The surface this nanobody covers belongs to a bacterial RelE/StbE family addiction module toxin. It is a helical face where basic and hydrophobic side chains sit together, with a pair of prolines nearby. Every structure and every effect on binding described here comes from prediction, so treat them as plausible guesses, none of them measured.

The target: MIKSFADSETEKIWKGYKSSKLPPEIHKRAFAKLLIINSAEKEDDLRIPPGNKFEHLLGDLKDYYSIRINNQWRIQFKFLNNEAYEVQIVDYH

The starting nanobody: QVQLVESGGGLVQPGGSLRLSCVDSRSSFEYSIHNWYRQAPGKERELVAALEPFDFTDYADSVKGRFTISRDNAKNTVYLQMRDLKPEDTAVYYCNLLDLVGRGENPWGQGTQVTVSS

Structure prediction before any mutation:
């Protein structure tokens, strides 16, 4: 389950509000991916579907994971004890 | 108990087409990931196609351009349209879903056999 967000724009998407800072064309897919994160009970659940490109991040973000929204956008989060924290939609350009 | 029922399999020649159906009566049908898997004899079950909420799709590389997943929400049915079938597509095909809103088991159905041979 999602327990916290790292920014207000991601939280707006989760709550069903529009974001003026995030492209409107990603809102539906971002919400679908947030549903996947919220429903996950273990890391392997995040590998389905494979288009998630689920990965463990490196460097300063080594405590974080990501899944893909599209070629440009990802959702970054911590995943600990079957819960998601600091969930954030990020520009991977 | 929830039962997914696959149908539409059969024997077909290489280059042929089949459309598989999967009926799912769950109330959260629209907010689920619907998957088609296949399992050939002696091999592991592999994901073939996935349909996300809002009709976003994901396909295994081996079937891209040949298979199309879709759904009809009014009929609670997910389809796998298979074209340009090859002998390596021979397998039992299973549908499965992940309910993203509700909780519960997602059991495997009996599957439907697809056999591609000349």

Numbering runs sequentially along each chain, with no antibody scheme. Mutations are always in the binder, and residues belong to the binder unless marked as the target's. Each mutant is built on, and compared with, the best design so far, called the incumbent.

We begin with F56M/L100T. F56 in CDR2 lies against target K28 and R29, and L100 in CDR3 against target L35 and I36. The pair is computed to be strongly unfavorable, and the model cannot place the binder reliably. Losing a flat ring and shrinking a hydrophobic side chain could each be responsible.

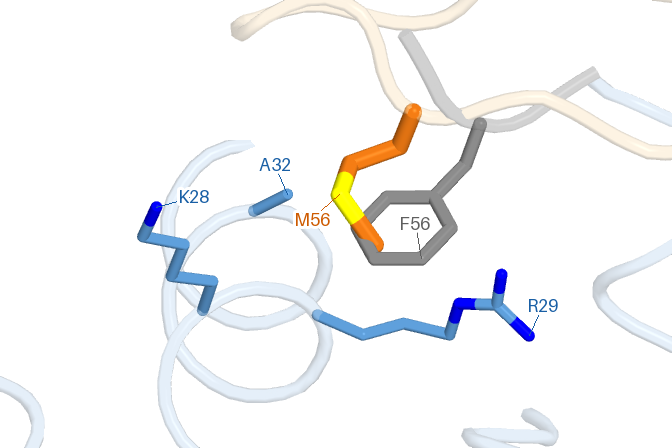
F56M near target K28, R29 and A32, with the old side chain gray, the new one orange and target residues blue. Only one of the repeated predictions is pictured each time, with dashes for its possible hydrogen bonds; a bond that most other predictions lack is treated as absent in the text.

In Y31P/D58L/R103G, the CDR1 residue Y31 starts out touching target L35. D58 in CDR2 rests on target P49 and P50 and hydrogen-bonds to the backbone of target G51, while R103 in CDR3 has no steady partner. This mutant is computed to be very unfavorable. No dependable complex emerges, and the three mutations cannot be separated here.

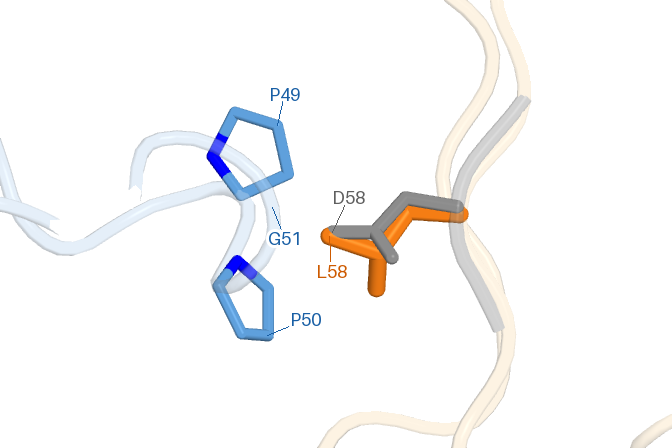
D58L, laid onto the incumbent's pose, beside target P49, P50 and G51.

D58L alone tests the aspartate at the target's proline pair. It is computed to be strongly unfavorable, enough by itself to leave the binding mode uncertain. Leucine's side chain cannot hydrogen-bond, which suggests that this spot needs a polar partner for the target backbone despite the greasy prolines.

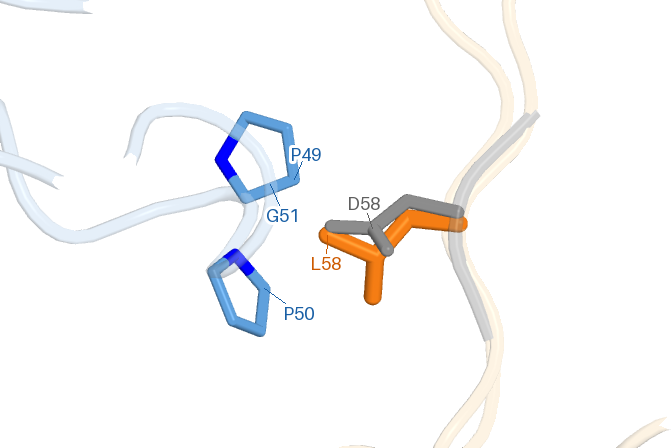
The single mutation D58L, laid onto the incumbent's pose, with target P49, P50 and G51.

S32A changes a CDR1 serine with no steady target contact. The change is computed to be favorable, and this mutant becomes the incumbent. The alanine makes no contact either, but neighboring Y31 now reaches target F31 as well as L35. The benefit is probably indirect, through how the loop presents its tyrosine.

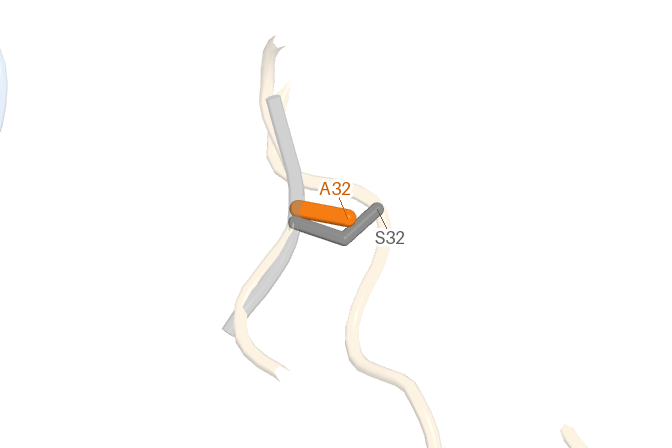
S32A, with no target residue close enough to draw.

Y31V/N35Q/D58R replaces that tyrosine, a CDR1 asparagine that grazes target I48, and the aspartate bonded to target G51. Together they are computed to be highly unfavorable, with no trustworthy placement of the binder. Valine's short reach and the charge reversal at 58 are both plausible causes.

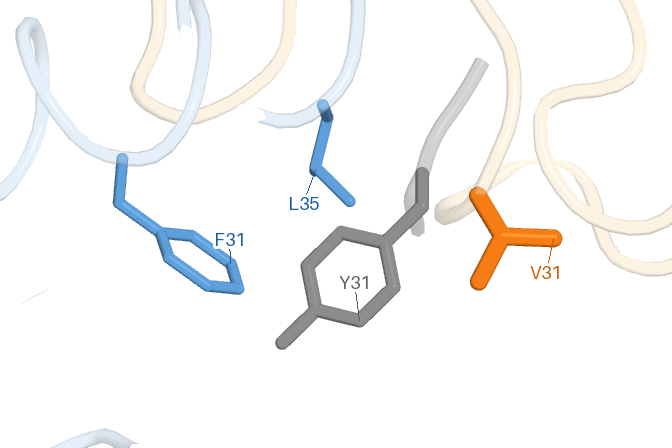
Y31V, laid onto the incumbent's pose, near target F31 and L35.

P53L/F54H/L100K alters residues along the target helix. P53 sits against target A32, F54 against target K28, F31 and A32, and L100 against target L35, I36 and S39. The result is computed to be strongly unfavorable. The binder shifts: L53 meets target F31 and A32, H54 only brushes target K28, and K100 contacts target W14, F31 and L35, hydrogen-bonding to the W14 backbone. Y31 loses its hold, and framework L47 leaves target P50. The new contacts apparently cannot replace the original hydrophobic fit.

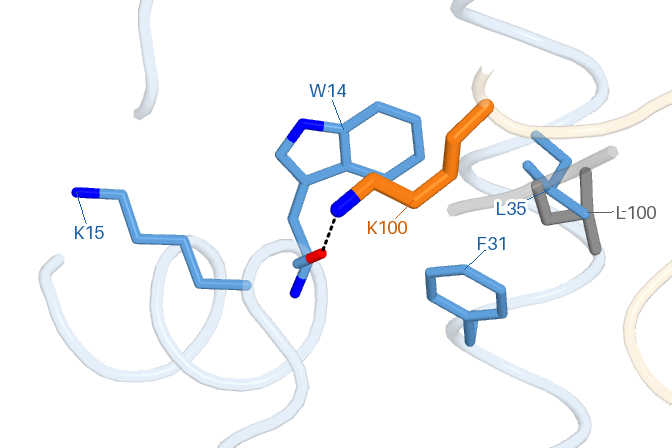
L100K, with the old binder laid onto the new pose, near target W14, K15, F31 and L35.

Y31N/F54Y changes the two aromatics that share target F31, and is computed to be very unfavorable. N31 has no steady contact, Y54 keeps only target K28, and A50 and P53 come away from target P49 and A32 respectively. Both mutations add polarity over a hydrophobic patch, which may explain the loosening.

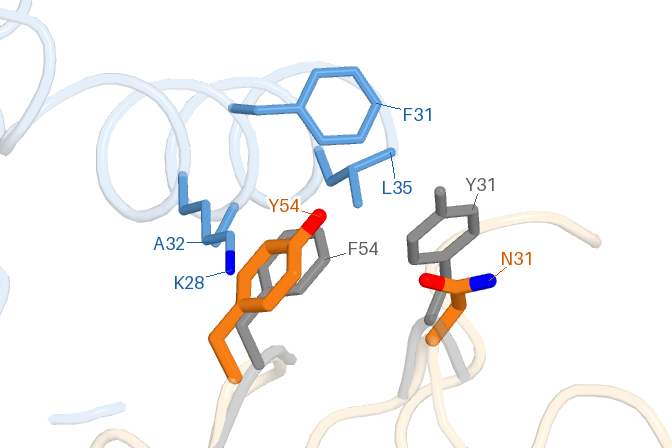
F54Y and Y31N with target K28, F31, A32 and L35.

Y31Q/P53R/D58N spans the contacts with target F31 and L35, with A32, and with the proline turn. The combination is computed to be strongly unfavorable, and the model finds no convincing arrangement. Asparagine can still hydrogen-bond, but with two other contacts altered we cannot tell how well it substitutes for aspartate.

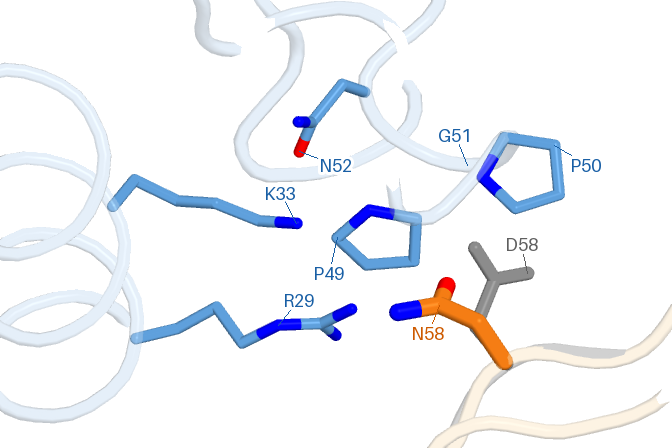
D58N, laid onto the incumbent's pose, near target R29, K33 and P49 through N52.

Y31R changes only the tyrosine lying on target F31 and L35. It is computed to be unfavorable. The arginine merely skims both residues, so length is apparently no substitute for a broad aromatic face against phenylalanine and leucine.

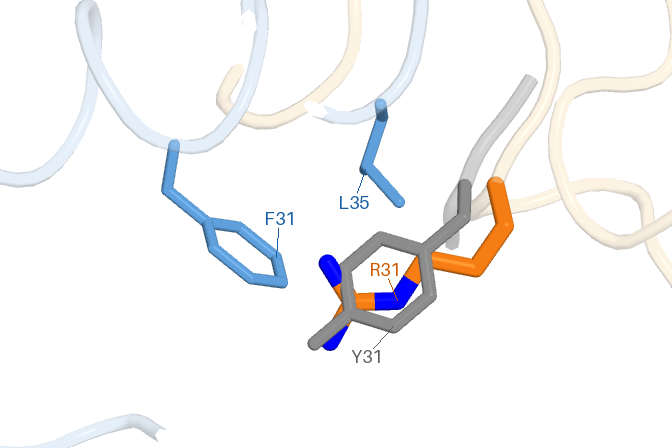
Y31R beside target F31 and L35.

Y31D/F54G takes away both the ring on target F31 and L35 and the ring on target K28, F31 and A32. This is computed to be unfavorable. The new residues make only glancing contacts, and the binder moves, bringing I33 onto target A32 and L35 while F56 loses target K28. The two rings likely help fix its position along the helix.

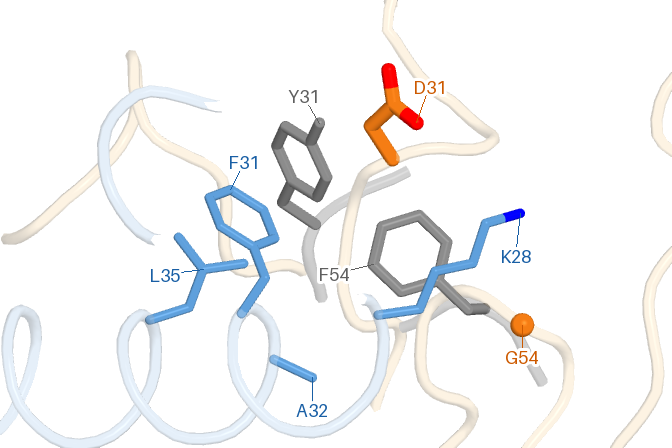
F54G and Y31D with target K28, F31, A32 and L35.

Next comes F56K/D58V, at the contacts with target K28 and R29 and with the target's proline turn. It is computed to be highly unfavorable, leaving the complex unresolved. Lysine would bring positive charge to a basic patch, and valine, like leucine, offers no side-chain hydrogen bond.

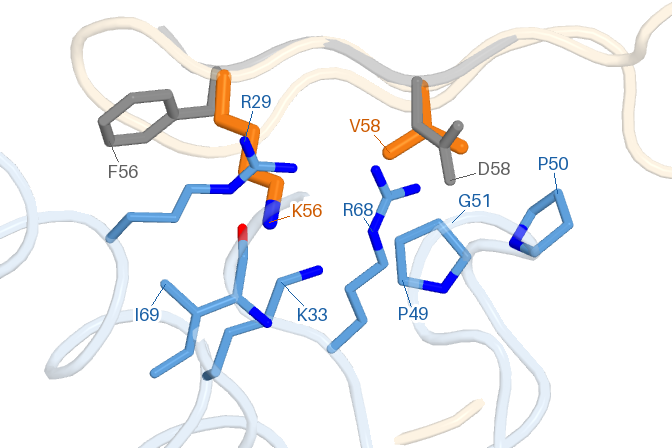
D58V and F56K, laid onto the incumbent's pose, near target R29, K33, P49, P50 and G51.

Y31K/F56L swaps the rings that cover target F31 and L35 and target K28 and R29. The outcome is computed to be strongly unfavorable, again without a reliable binding mode. Since Y31R retains a pose, F56L may add to the damage, though lysine at 31 is never tested alone.

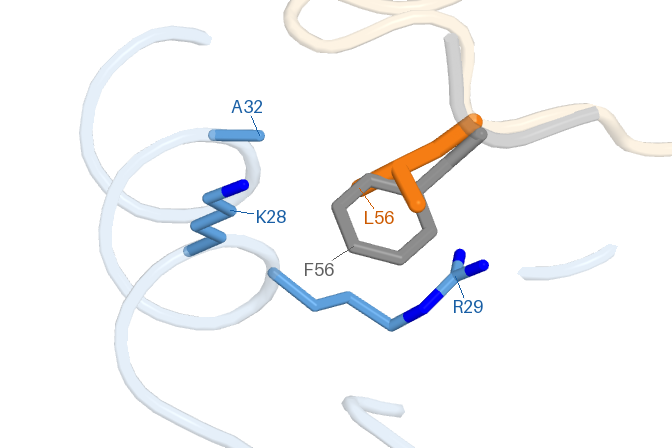
F56L near target K28, R29 and A32.

H34R/G102R puts arginines at a CDR1 and a CDR3 position that lack steady target contacts. The pair is computed to be favorable and takes over as the incumbent. Neither new arginine engages the target, but R103 now lies against target S39 and hydrogen-bonds to its side chain and backbone. Replacing the flexible glycine next door may steer R103, although H34R could contribute too.

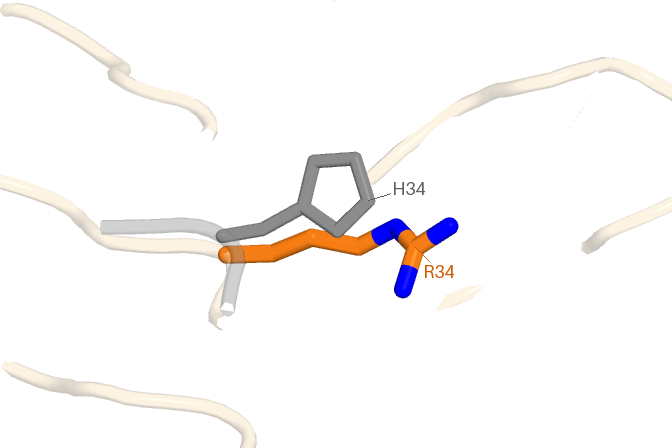
H34R, with no target residue near enough to show.

S28T/D58S/V101T combines two noncontacting positions, in CDR1 and CDR3, with D58, which now touches target P49 and still bonds to target G51. It is computed to be very unfavorable. Serine keeps the backbone hydrogen bond and meets target P50, and neither threonine makes a steady contact. Elsewhere, F54 trades target F31 for A32, F56 loses target K28, and R103 loses a salt bridge to target D45. Small changes seem to spread across this interface.

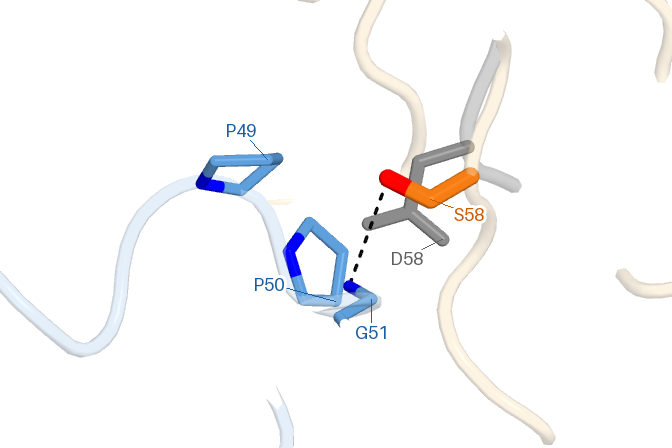
D58S from the triple mutant, with target P49, P50 and G51.

D58S by itself isolates the residue at target P49 and G51, and is computed to be unfavorable, though less so than the triple. The hydrogen bond survives, but the contact moves from target P49 to P50, and F56 again slips off target K28. Aspartate's reach, or its charge near a basic surface, probably adds something beyond that bond.

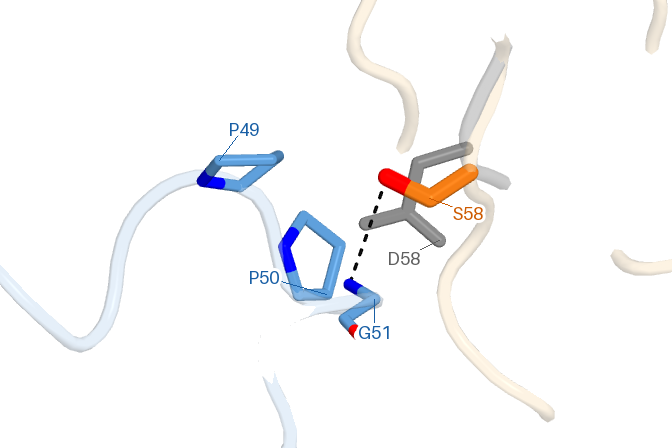
D58S alone, with target P49, P50 and G51.

P53F replaces the proline resting on target A32. The mutation is computed to be strongly unfavorable, and the binder's position becomes uncertain. A bulky ring may not fit so close to the helix, and CDR2 may also miss the proline's rigidity.

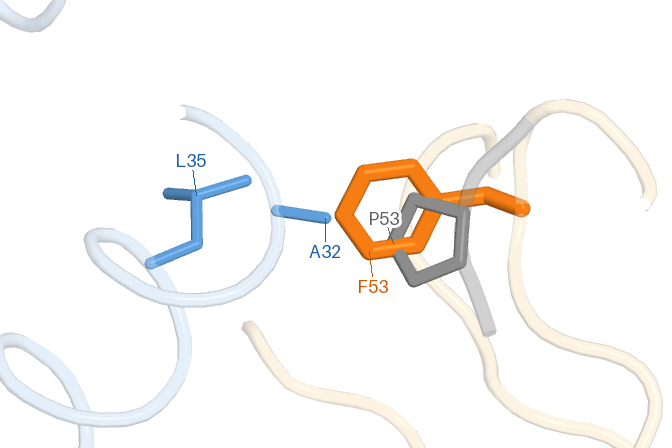
P53F near target A32 and L35.

S28T/D58S/L98I joins the serine substitution at the target's proline turn with changes at noncontacting S28 and at L98, a CDR3 residue that also lacks a steady partner. Overall it is computed to be neutral, and the incumbent stays. S58 keeps its bond to target G51, while I98 gains a contact with target I48. That hydrophobic contact may offset the cost of D58S, though L98I is not isolated.

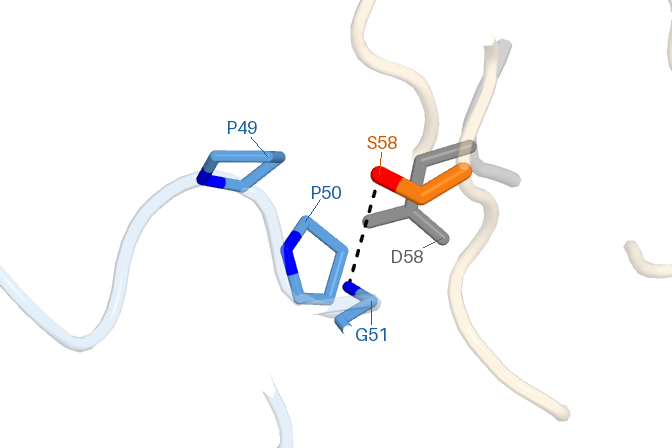
D58S in the S28T/D58S/L98I mutant, with target P49, P50 and G51.

F29I/L98I/D99N changes one CDR1 and two CDR3 residues, none in steady contact with the target. The set is computed to be favorable and becomes the incumbent. I98 again meets target I48, N99 grazes target S39, and I29 stays clear. R103 gives up target D45 and its bond to the S39 side chain, but gains target E41 and a hydrogen bond to the A40 backbone. Better seating of CDR3 is a reasonable explanation, with the credit undivided among the three mutations.

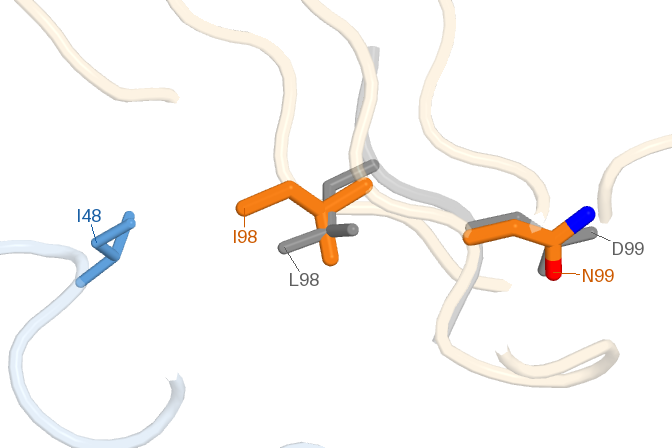
L98I and D99N with target I48.

Y31I/R103K alters the tyrosine on target F31 and L35 and the arginine that bonds to the backbone of target S39 and A40. This mutant is computed to be unfavorable. I31 keeps only target L35, K103 keeps only target E41, and L100 loses target L35. Hydrophobicity and charge are preserved, so the missing pieces are probably the ring and arginine's branched hydrogen-bonding tip.

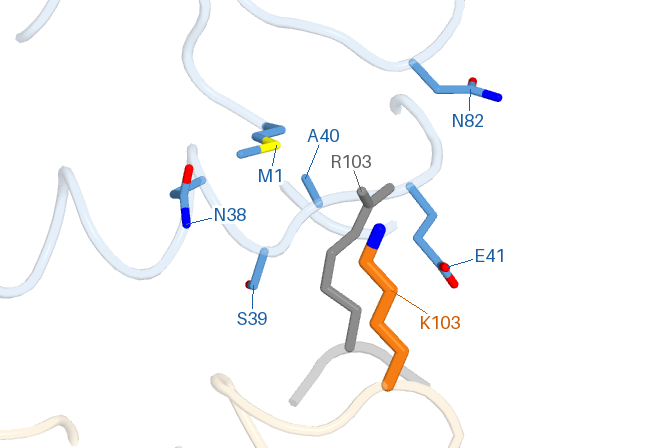
R103K near target N38, S39, A40 and E41.

The best design overall carries F29I/S32A/H34R/L98I/D99N/G102R. It is computed to be much more favorable than the start, and its interface is predicted with confidence.

Its sequence: QVQLVESGGGLVQPGGSLRLSCVDSRSSIEYAIRNWYRQAPGKERELVAALEPFDFTDYADSVKGRFTISRDNAKNTVYLQMRDLKPEDTAVYYCNLINLVRRGENPWGQGTQVTVSS

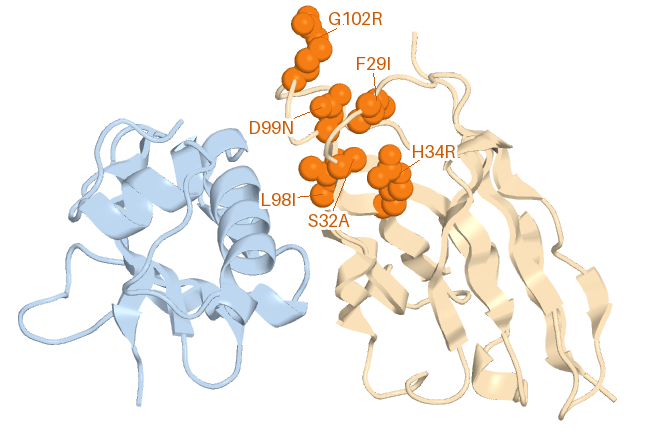
The whole final complex, target pale blue and binder pale orange, with side chains that differ from the start as orange spheres.

Against this target, the predictions favor broad hydrophobic cover of the helix: tyrosine at 31 over target F31 and L35, phenylalanines at 54 and 56 across target K28, R29 and F31, a compact proline at 53 against target A32, and I33 and L100 around target I36. The cases for Y31 and P53 rest on single mutations, while those for F54, F56 and L100 come from combinations. E52, never varied, pairs with target R29 and K33. At the proline turn, where L47 and A50 also make contact, position 58 is best served by aspartate, with serine a poorer stand-in. In CDR3, the favored design has isoleucine at 98 against target I48 and arginine at 103 bonding to the backbone of target S39 and A40.

The predictions argue against stripping the aromatic rings, adding bulk at 53, or putting a hydrophobic side chain at 58. Every computed gain comes from positions that had no steady contact, so the promising approach here is to keep the established contacts and adjust the residues beside them.